The target was a DUF4440 domain-containing protein from Actinomycetes.

Target sequence: MTDGDEGSVSDRPEIDTEVEAVVDRFFTAFTDGAEHTEAILTEVLLPEAVIVSAAGGLTVYDVRAFTEPRVALLRSGTLAGFREWRTEGRTGLFGDVAQHWRSYAKAWTQDGVERHGAGTKSLQLVRTSAGWRISAVLWDDERA

Starting nanobody (VHH), numbered sequentially along the chain: EVQLVESGGGLVQAGGSLRLSCVASGIGSSLYAVAWYRQPPGNERDWVATITPVATSYADSVKGRFTVSRDNAKNTLYLQMNSLEPEDTATYYCWDFYEDIWGQGTLVTVSS

Predicted starting complex, target first:
């Protein structure tokens, strides 16, 4: 299957940038204060998105169950100094679907001691009339 | 390795009380930003309460009946549950935001 594929299936920098921007907004949703977190997550996640953590055993969240406790933490102001950022990653695109594999690092302060962690997220995305949206997020954290 | 262990569950009559404990162990463990969740039989985990160094918050279904507290010297989180109802029957879990780890849970059964 080679006819017509070079123009229709080639990764375009603008489309990669759009998918990467959605992923970036997901990662940074927790840095702009609690009043922005819910709005950002609603924008970047499909309402029916499935969110799965393997970090401490298997937990399956819907969007609300994932979002509510994290927004509550942010409203308390206790996550000052918490940061999470992307490290290595790649995006696969085909038409209106994408997958994104992303390593990340995180840092925070507990009792005056800086702590660090890392992990990897697997994200699935779909293009909608309103733009790219995340349909699934799975992750695990590195063990010490 | 950081670990969380819940205890204090059991069988209690409606209107009764229980206190659950969540003990953190392991190098670097700290119960700074933690939450209680519960999983009723055959259902998904539901948020119950969150505690941080500066604030607490509660699900509407437990406000006024449940109180979360922390003893930093013992590295222990508590959930005091009063005026228990049959719909409070669940396995209760604690969750640490920073480490993103869960305990194994403790079963609470509230009978009519």

All structures and effects on binding described here were computed predictions, not measurements.

Scoring the binder's Phe97 to Asn suggested poorer binding to the target. In CDR3, the phenyl ring had rested against the target's Arg70, Leu73, Leu79 and Phe82, whereas the mutant could not be placed reliably. A small, polar amide was probably a poor substitute on this largely hydrophobic patch.

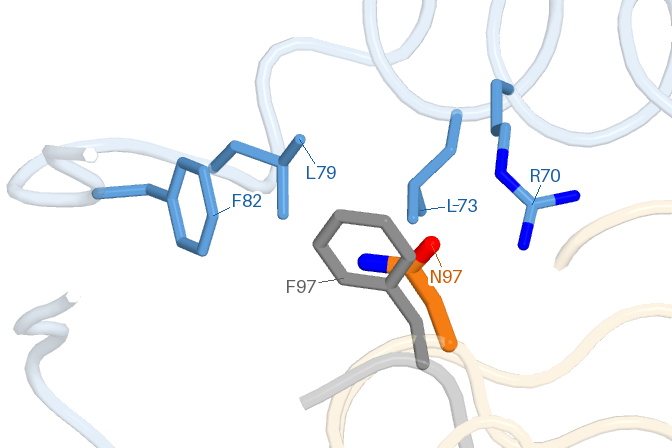
Phe97 to Asn beside target Arg70, Leu73, Leu79 and Phe82, with the old side chain gray, the new one orange and target residues blue. Only one of the repeated predictions is pictured each time, with dashes for its possible hydrogen bonds; the discussion ignores those that don't recur across predictions.

It seemed that Ser57 to Asn in CDR2 was favorable to predicted binding, and this mutant became the incumbent. The serine had only grazed the target's Ala72, while the asparagine lay against target Ser76. The longer polar side chain may have reached the end of that helix more easily.

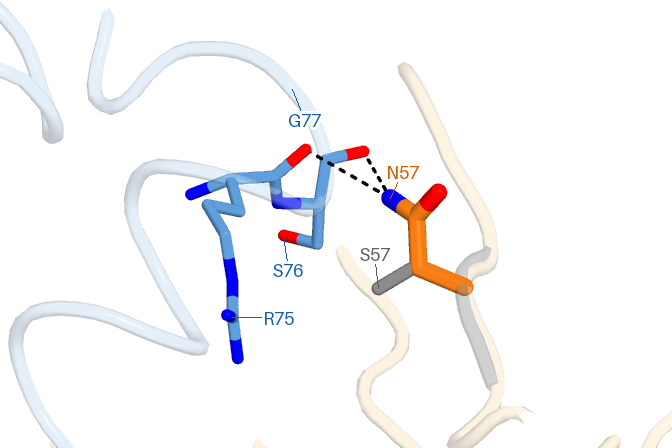
Ser57 to Asn near target Arg75, Ser76 and Gly77, with the old binder overlaid on the new pose.

In the modelling, Phe97 to Leu with Asp100 to His appeared to compromise binding severely, leaving no dependable pose. Binder Asp100 had hydrogen-bonded to the target's Ser53 and Tyr61 and formed a salt bridge with its Arg70. Histidine lacks the negative charge for that bridge, and leucine offers less surface than phenylalanine, so either substitution could have been costly.

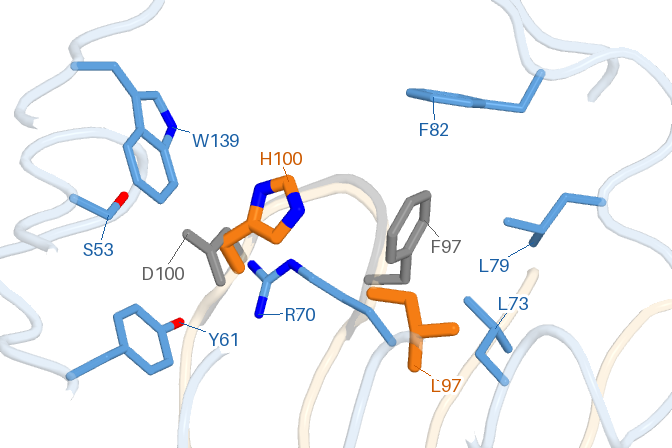
Phe97 to Leu and Asp100 to His, overlaid on the earlier pose, with target Ser53, Tyr61, Arg70, Leu73 and Phe82.

After Ser29 to Asp and Trp95 to Tyr, predicted binding fell sharply, and the mutant's position was uncertain. Ser29 in CDR1 had made no consistent contact, but Trp95 in CDR3 had covered the target's Pro69 and Arg70. Shrinking that ring system was the more obvious suspect, although the two substitutions were not separated.

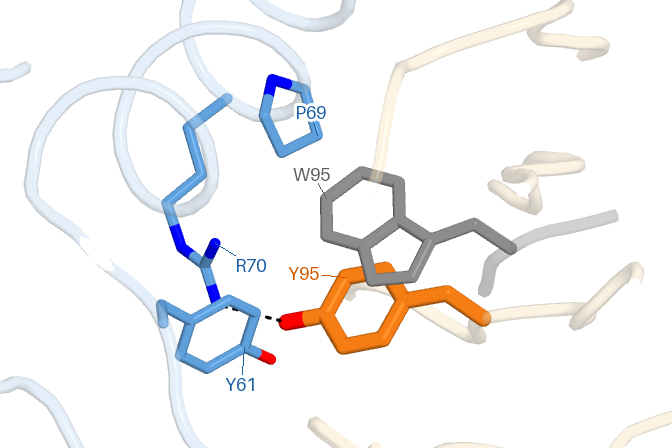
Trp95 to Tyr beside target Tyr61, Pro69 and Arg70.

The mutant combining Thr52 to Tyr, Phe97 to His and Tyr98 to His showed much poorer predicted binding and no credible placement. Thr52 in CDR2 had lightly brushed the target's Leu73 and Thr78, and Tyr98 in CDR3 had leaned on target Phe82 and Trp108. The histidines put smaller, more polar rings at two hydrophobic sites, and the bulky tyrosine may also have crowded the interface.

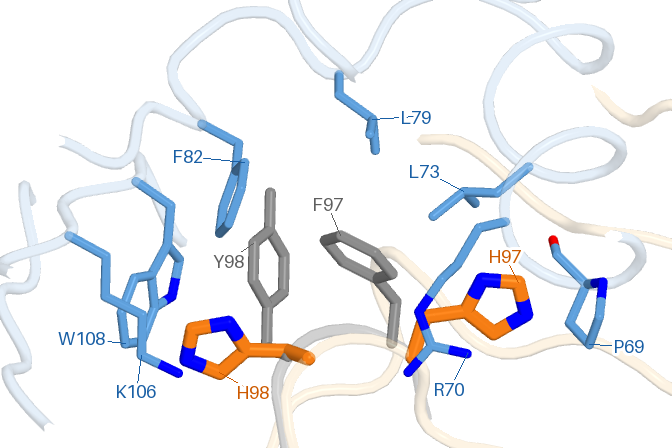
Phe97 to His and Tyr98 to His, overlaid on the earlier pose, with target Arg70, Leu73, Leu79, Phe82 and Trp108.

Scoring Thr56 to Gln together with Phe97 to Leu suggested poorer binding, with no trustworthy pose. Binder Thr56 had not been a regular part of the interface, which cast suspicion on the leucine. Both mutants carrying Leu97 had now lost ground, hinting that hydrophobicity alone did not replace a broad, flat ring.

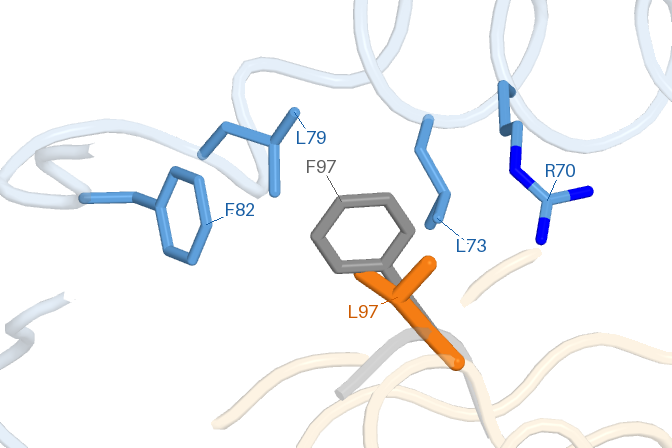
Phe97 to Leu beside target Arg70, Leu73, Leu79 and Phe82.

It seemed that Ser30 to Leu with Phe97 to Lys, placed in the incumbent, was highly unfavorable to predicted binding. The complex could not be modelled with confidence. Leucine removed the CDR1 hydroxyl of Ser30, a residue that had hydrogen-bonded to the target's Gln110. Lysine brought a positive charge to a site lined by target leucines and Arg70, probably a mismatch on both counts.

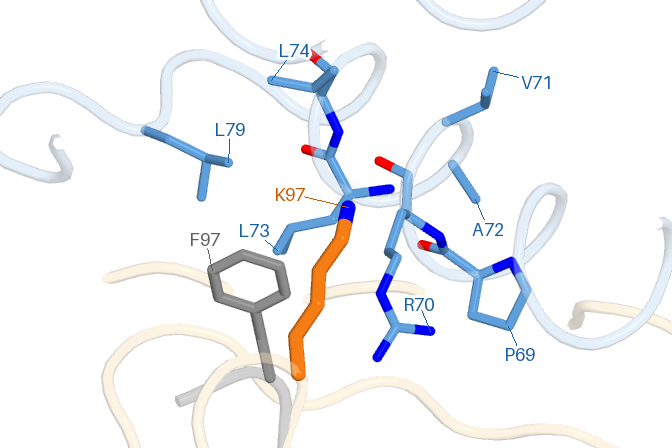
Phe97 to Lys, overlaid on the earlier pose, near target Arg70, Leu73 and Leu79.

By the calculations, Ala33 to Trp with Pro53 to Gly appeared to boost binding greatly, and both were carried forward. Ala33 in CDR1 had scarcely reached the target's Leu73, whereas the tryptophan spread across target Leu73, Leu79, Phe82 and Trp108. Binder position 53 made no lasting contact before or after. Filling the hydrophobic patch was the likeliest explanation, though a more flexible CDR2 could have contributed.

Nearby, the binder's Gly28 backbone gained a hydrogen bond to target Arg115, Ser30 met target Trp108, and Thr52 settled against target Leu73. Binder Tyr32 lost a hydrogen bond to the backbone of target Thr109.

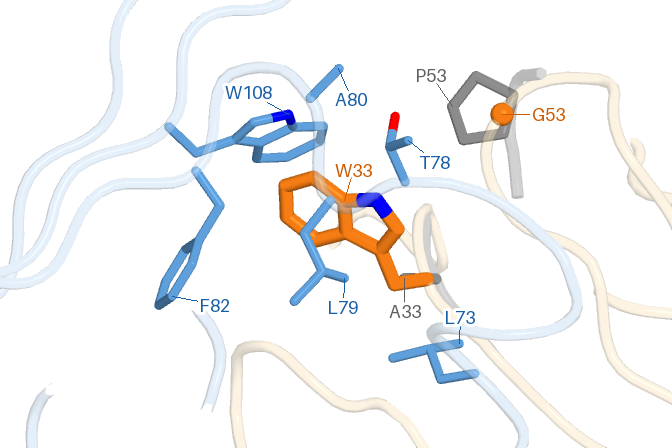
Ala33 to Trp and Pro53 to Gly, with target Leu73, Thr78, Leu79, Phe82 and Trp108.

Predicted binding after Gly28 to Asp and Ser29 to Pro was greatly reduced. Both CDR1 positions lost touch with the target's Arg115, including the backbone hydrogen bond from position 28. Binder Trp33 and Thr52 also came away from target Leu73, and Ser30 from target Trp108. The framework made new contacts, but its Glu44 approached the like charge of target Glu68. A stiffer loop may have shifted the whole binder.

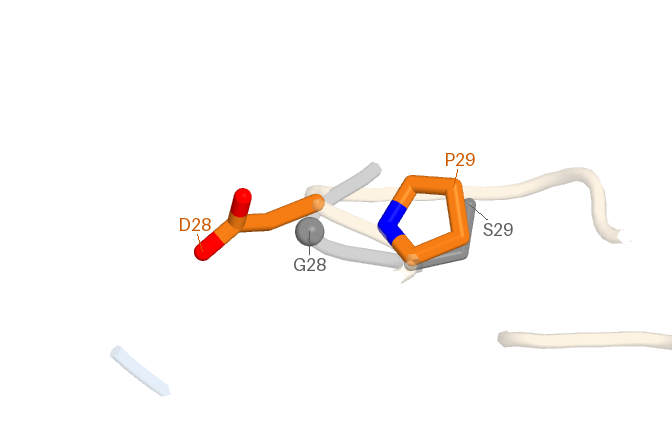
Gly28 to Asp and Ser29 to Pro, with the old binder overlaid on the new pose and no target residue close enough to draw.

The mutant with Gly28 to Glu, Tyr32 to Trp and Ile51 to Leu showed better predicted binding and became the incumbent. Glu28 kept only a faint contact with the target's Arg115, Trp32 lay against target Trp108 and Gln110 as the tyrosine had, and Leu51 just reached target Leu73. The clearest gain was at the unchanged binder Thr52, which hydrogen-bonded to the target's Leu73 backbone and nestled against its Ser76 and Thr78. No single substitution could be credited.

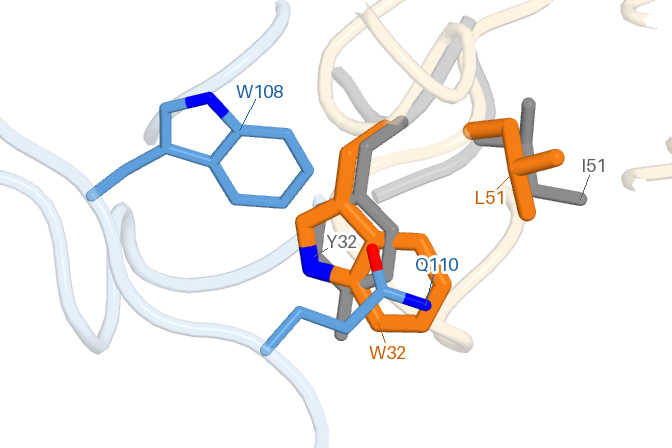
Tyr32 to Trp and Ile51 to Leu, with target Trp108 and Gln110.

Scoring Trp32 to Ala suggested far poorer binding. Alanine still met the target's Gln110 but not its Trp108. Binder Trp33 also lost target Trp108 and a hydrogen bond to the target's Thr78 backbone, while Thr52 lost its bond to target Leu73. The large ring at position 32 apparently helped seat other binder residues.

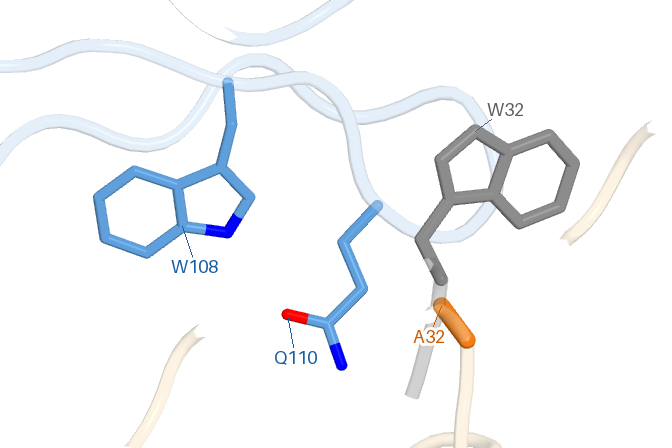
Trp32 to Ala beside target Trp108 and Gln110.

It seemed that Ser29 to Gly, Trp32 to Asp and Asp100 to Asn were together very unfavorable to predicted binding, and no convincing pose emerged. Ser29 had been clear of the target. Aspartate at 32 replaced the ring facing target Trp108 with a small charged group, and asparagine at 100 removed the charge paired with target Arg70. Either change could plausibly have done the damage.

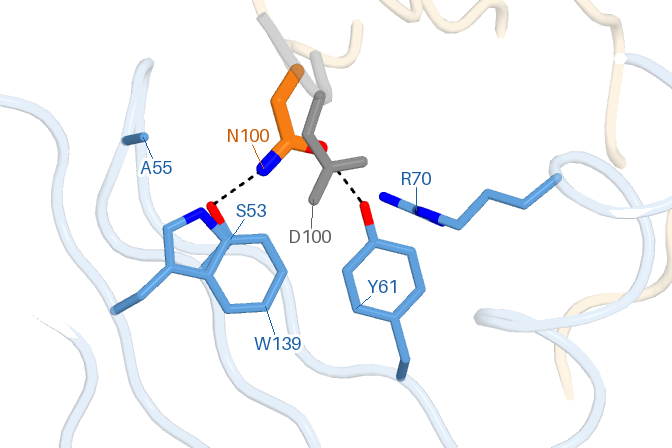
Asp100 to Asn among target Ser53, Tyr61, Arg70 and Trp139.

In the predictions, Ser30 to Pro appeared to be neutral, so the incumbent stayed. Proline preserved the serine's contact with the target's Trp108 and added one with target Arg115. The hydroxyl seemed dispensable in this design, and the extra contact brought no evident benefit.

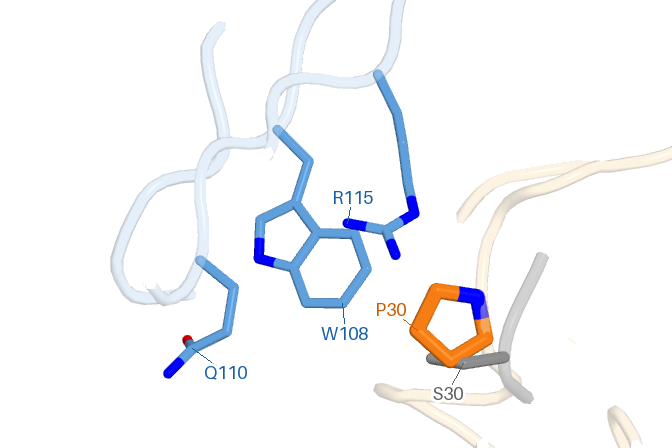
Ser30 to Pro near target Trp108, Gln110 and Arg115.

After Ser29 to Asn, Asn57 to Phe and Tyr98 to Ile, predicted binding was reduced. Asn29 gained a backbone hydrogen bond to the target's Gln110 and contact with its Arg115, and Phe57 stayed against target Ser76. Ile98 retained target Phe82 and Trp108 and the backbone hydrogen bond to target Lys106, but no longer lay against that lysine. Binder Trp32 moved from target Trp108 toward Asp111, and Thr52 lost target Leu73. These losses may have outweighed the gains, though their source was unresolved.

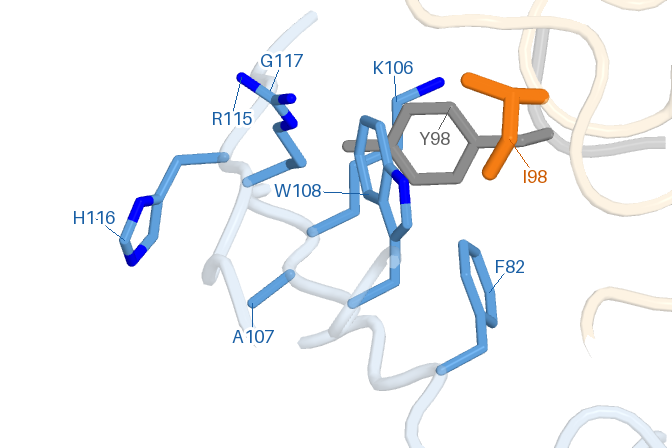
Tyr98 to Ile near target Phe82, Lys106, Trp108 and Arg115.

The Tyr98 to Glu mutant showed much poorer predicted binding. Glutamate formed a salt bridge with the target's Arg115 and still touched its Trp108, but gave up target Phe82 and Lys106, including the backbone hydrogen bond. Binder Trp32, Trp33 and Thr52 also lost contacts. A new charge pair apparently could not make up for a ring fitted among aromatic neighbors.

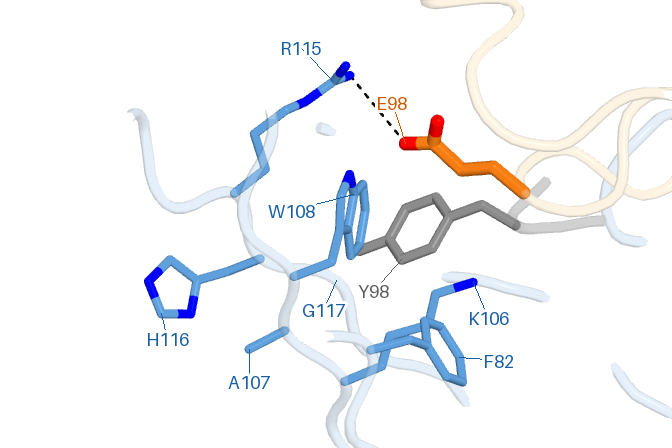
Tyr98 to Glu near target Phe82, Lys106, Trp108 and Arg115.

Scoring Thr50 to Arg, Tyr98 to His and Asp100 to Tyr suggested far poorer binding, and the mutant's placement was unreliable. Thr50 in CDR2 had fitted against the target's Ala72 and Leu73, probably an awkward spot for a long, charged side chain. The other substitutions shrank the ring facing target Phe82 and Trp108 and removed the acid paired with target Arg70. Their separate costs were unknown.

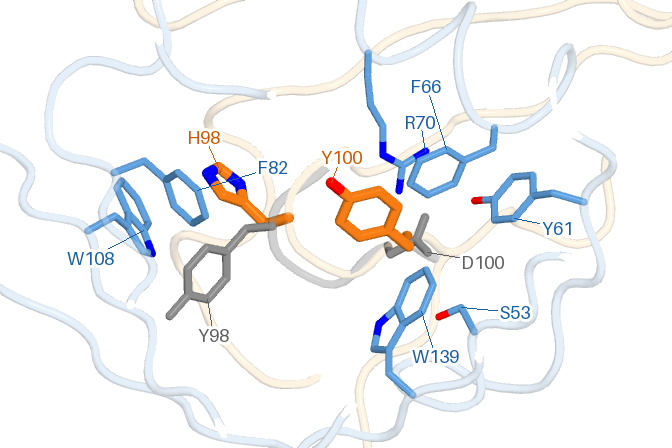
Tyr98 to His and Asp100 to Tyr, overlaid on the earlier pose, with target Ser53, Tyr61, Arg70, Phe82 and Trp108.

It seemed that Trp32 to Leu was strongly unfavorable to predicted binding. Like alanine, leucine kept the target's Gln110 but lost its Trp108. Binder Thr52 again lost its hydrogen bond to the target's Leu73 backbone, along with contacts to target Ser76 and Gly77. This pointed to a need for a large aromatic surface at position 32.

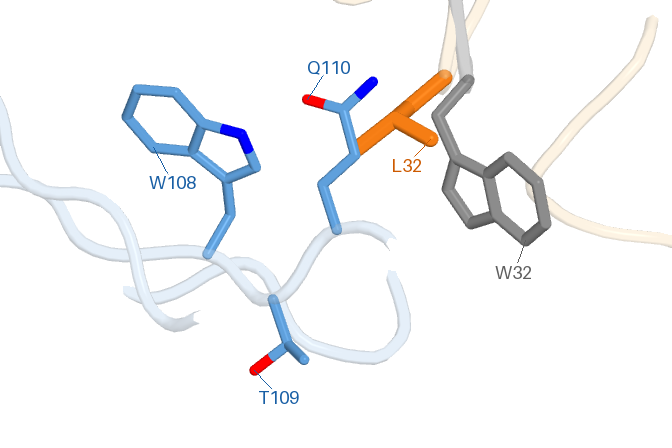
Trp32 to Leu beside target Trp108, Thr109 and Gln110.

As modelled, the reversion of Asn57 to Ser appeared to compromise binding. Serine also touched the target's Ser76, so that contact alone did not explain the difference. Binder Thr52, however, no longer rested against target Leu73 and Ser76, suggesting that asparagine helped position CDR2.

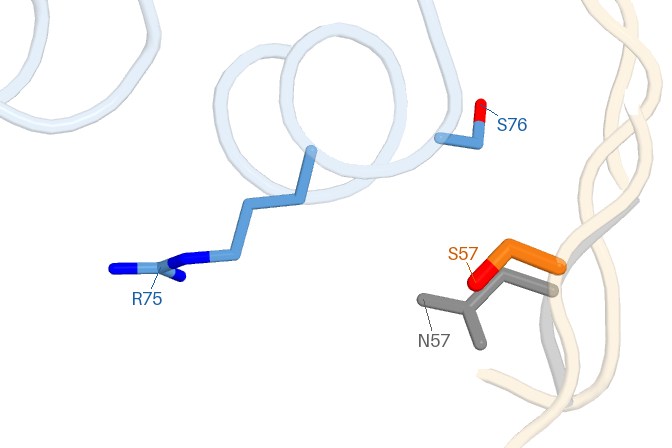
Asn57 to Ser near target Arg75 and Ser76.

The best design overall carried Gly28 to Glu, Tyr32 to Trp, Ala33 to Trp, Ile51 to Leu, Pro53 to Gly and Ser57 to Asn. It had a confidently modelled interface and far better predicted binding than the starting nanobody.

Final sequence: EVQLVESGGGLVQAGGSLRLSCVASGIESSLWWVAWYRQPPGNERDWVATLTGVATNYADSVKGRFTVSRDNAKNTLYLQMNSLEPEDTATYYCWDFYEDIWGQGTLVTVSS

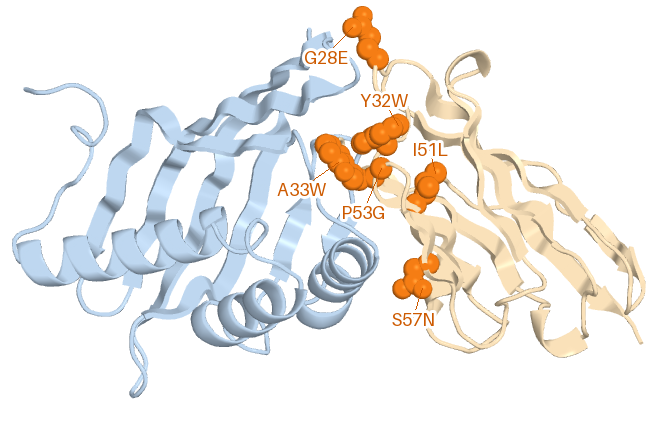
The final complex, with the target pale blue, the binder pale orange and side chains that differ from the start as orange spheres.

The predictions favored aromatic cover for the target's Leu73, Leu79, Phe82 and Trp108, supplied by binder Trp32, Trp33, Phe97 and Tyr98, with Trp95 against target Pro69 and Arg70. Single substitutions supported this at positions 32, 97 and 98, while the case for 33 and 95 rested on combined mutants. Aspartate at binder position 100 suited the target's Ser53, Tyr61 and Arg70, although it was never changed alone. Along the target's Ala72 to Thr78 stretch, the favored design used compact threonines at 50 and 52 and asparagine at 57.

The predictions argued against replacing the aromatic residues with smaller, aliphatic or charged ones, neutralizing Asp100, or pairing Asp28 with Pro29. Contacts gained at the target's Arg115 were no substitute for keeping its hydrophobic patch covered.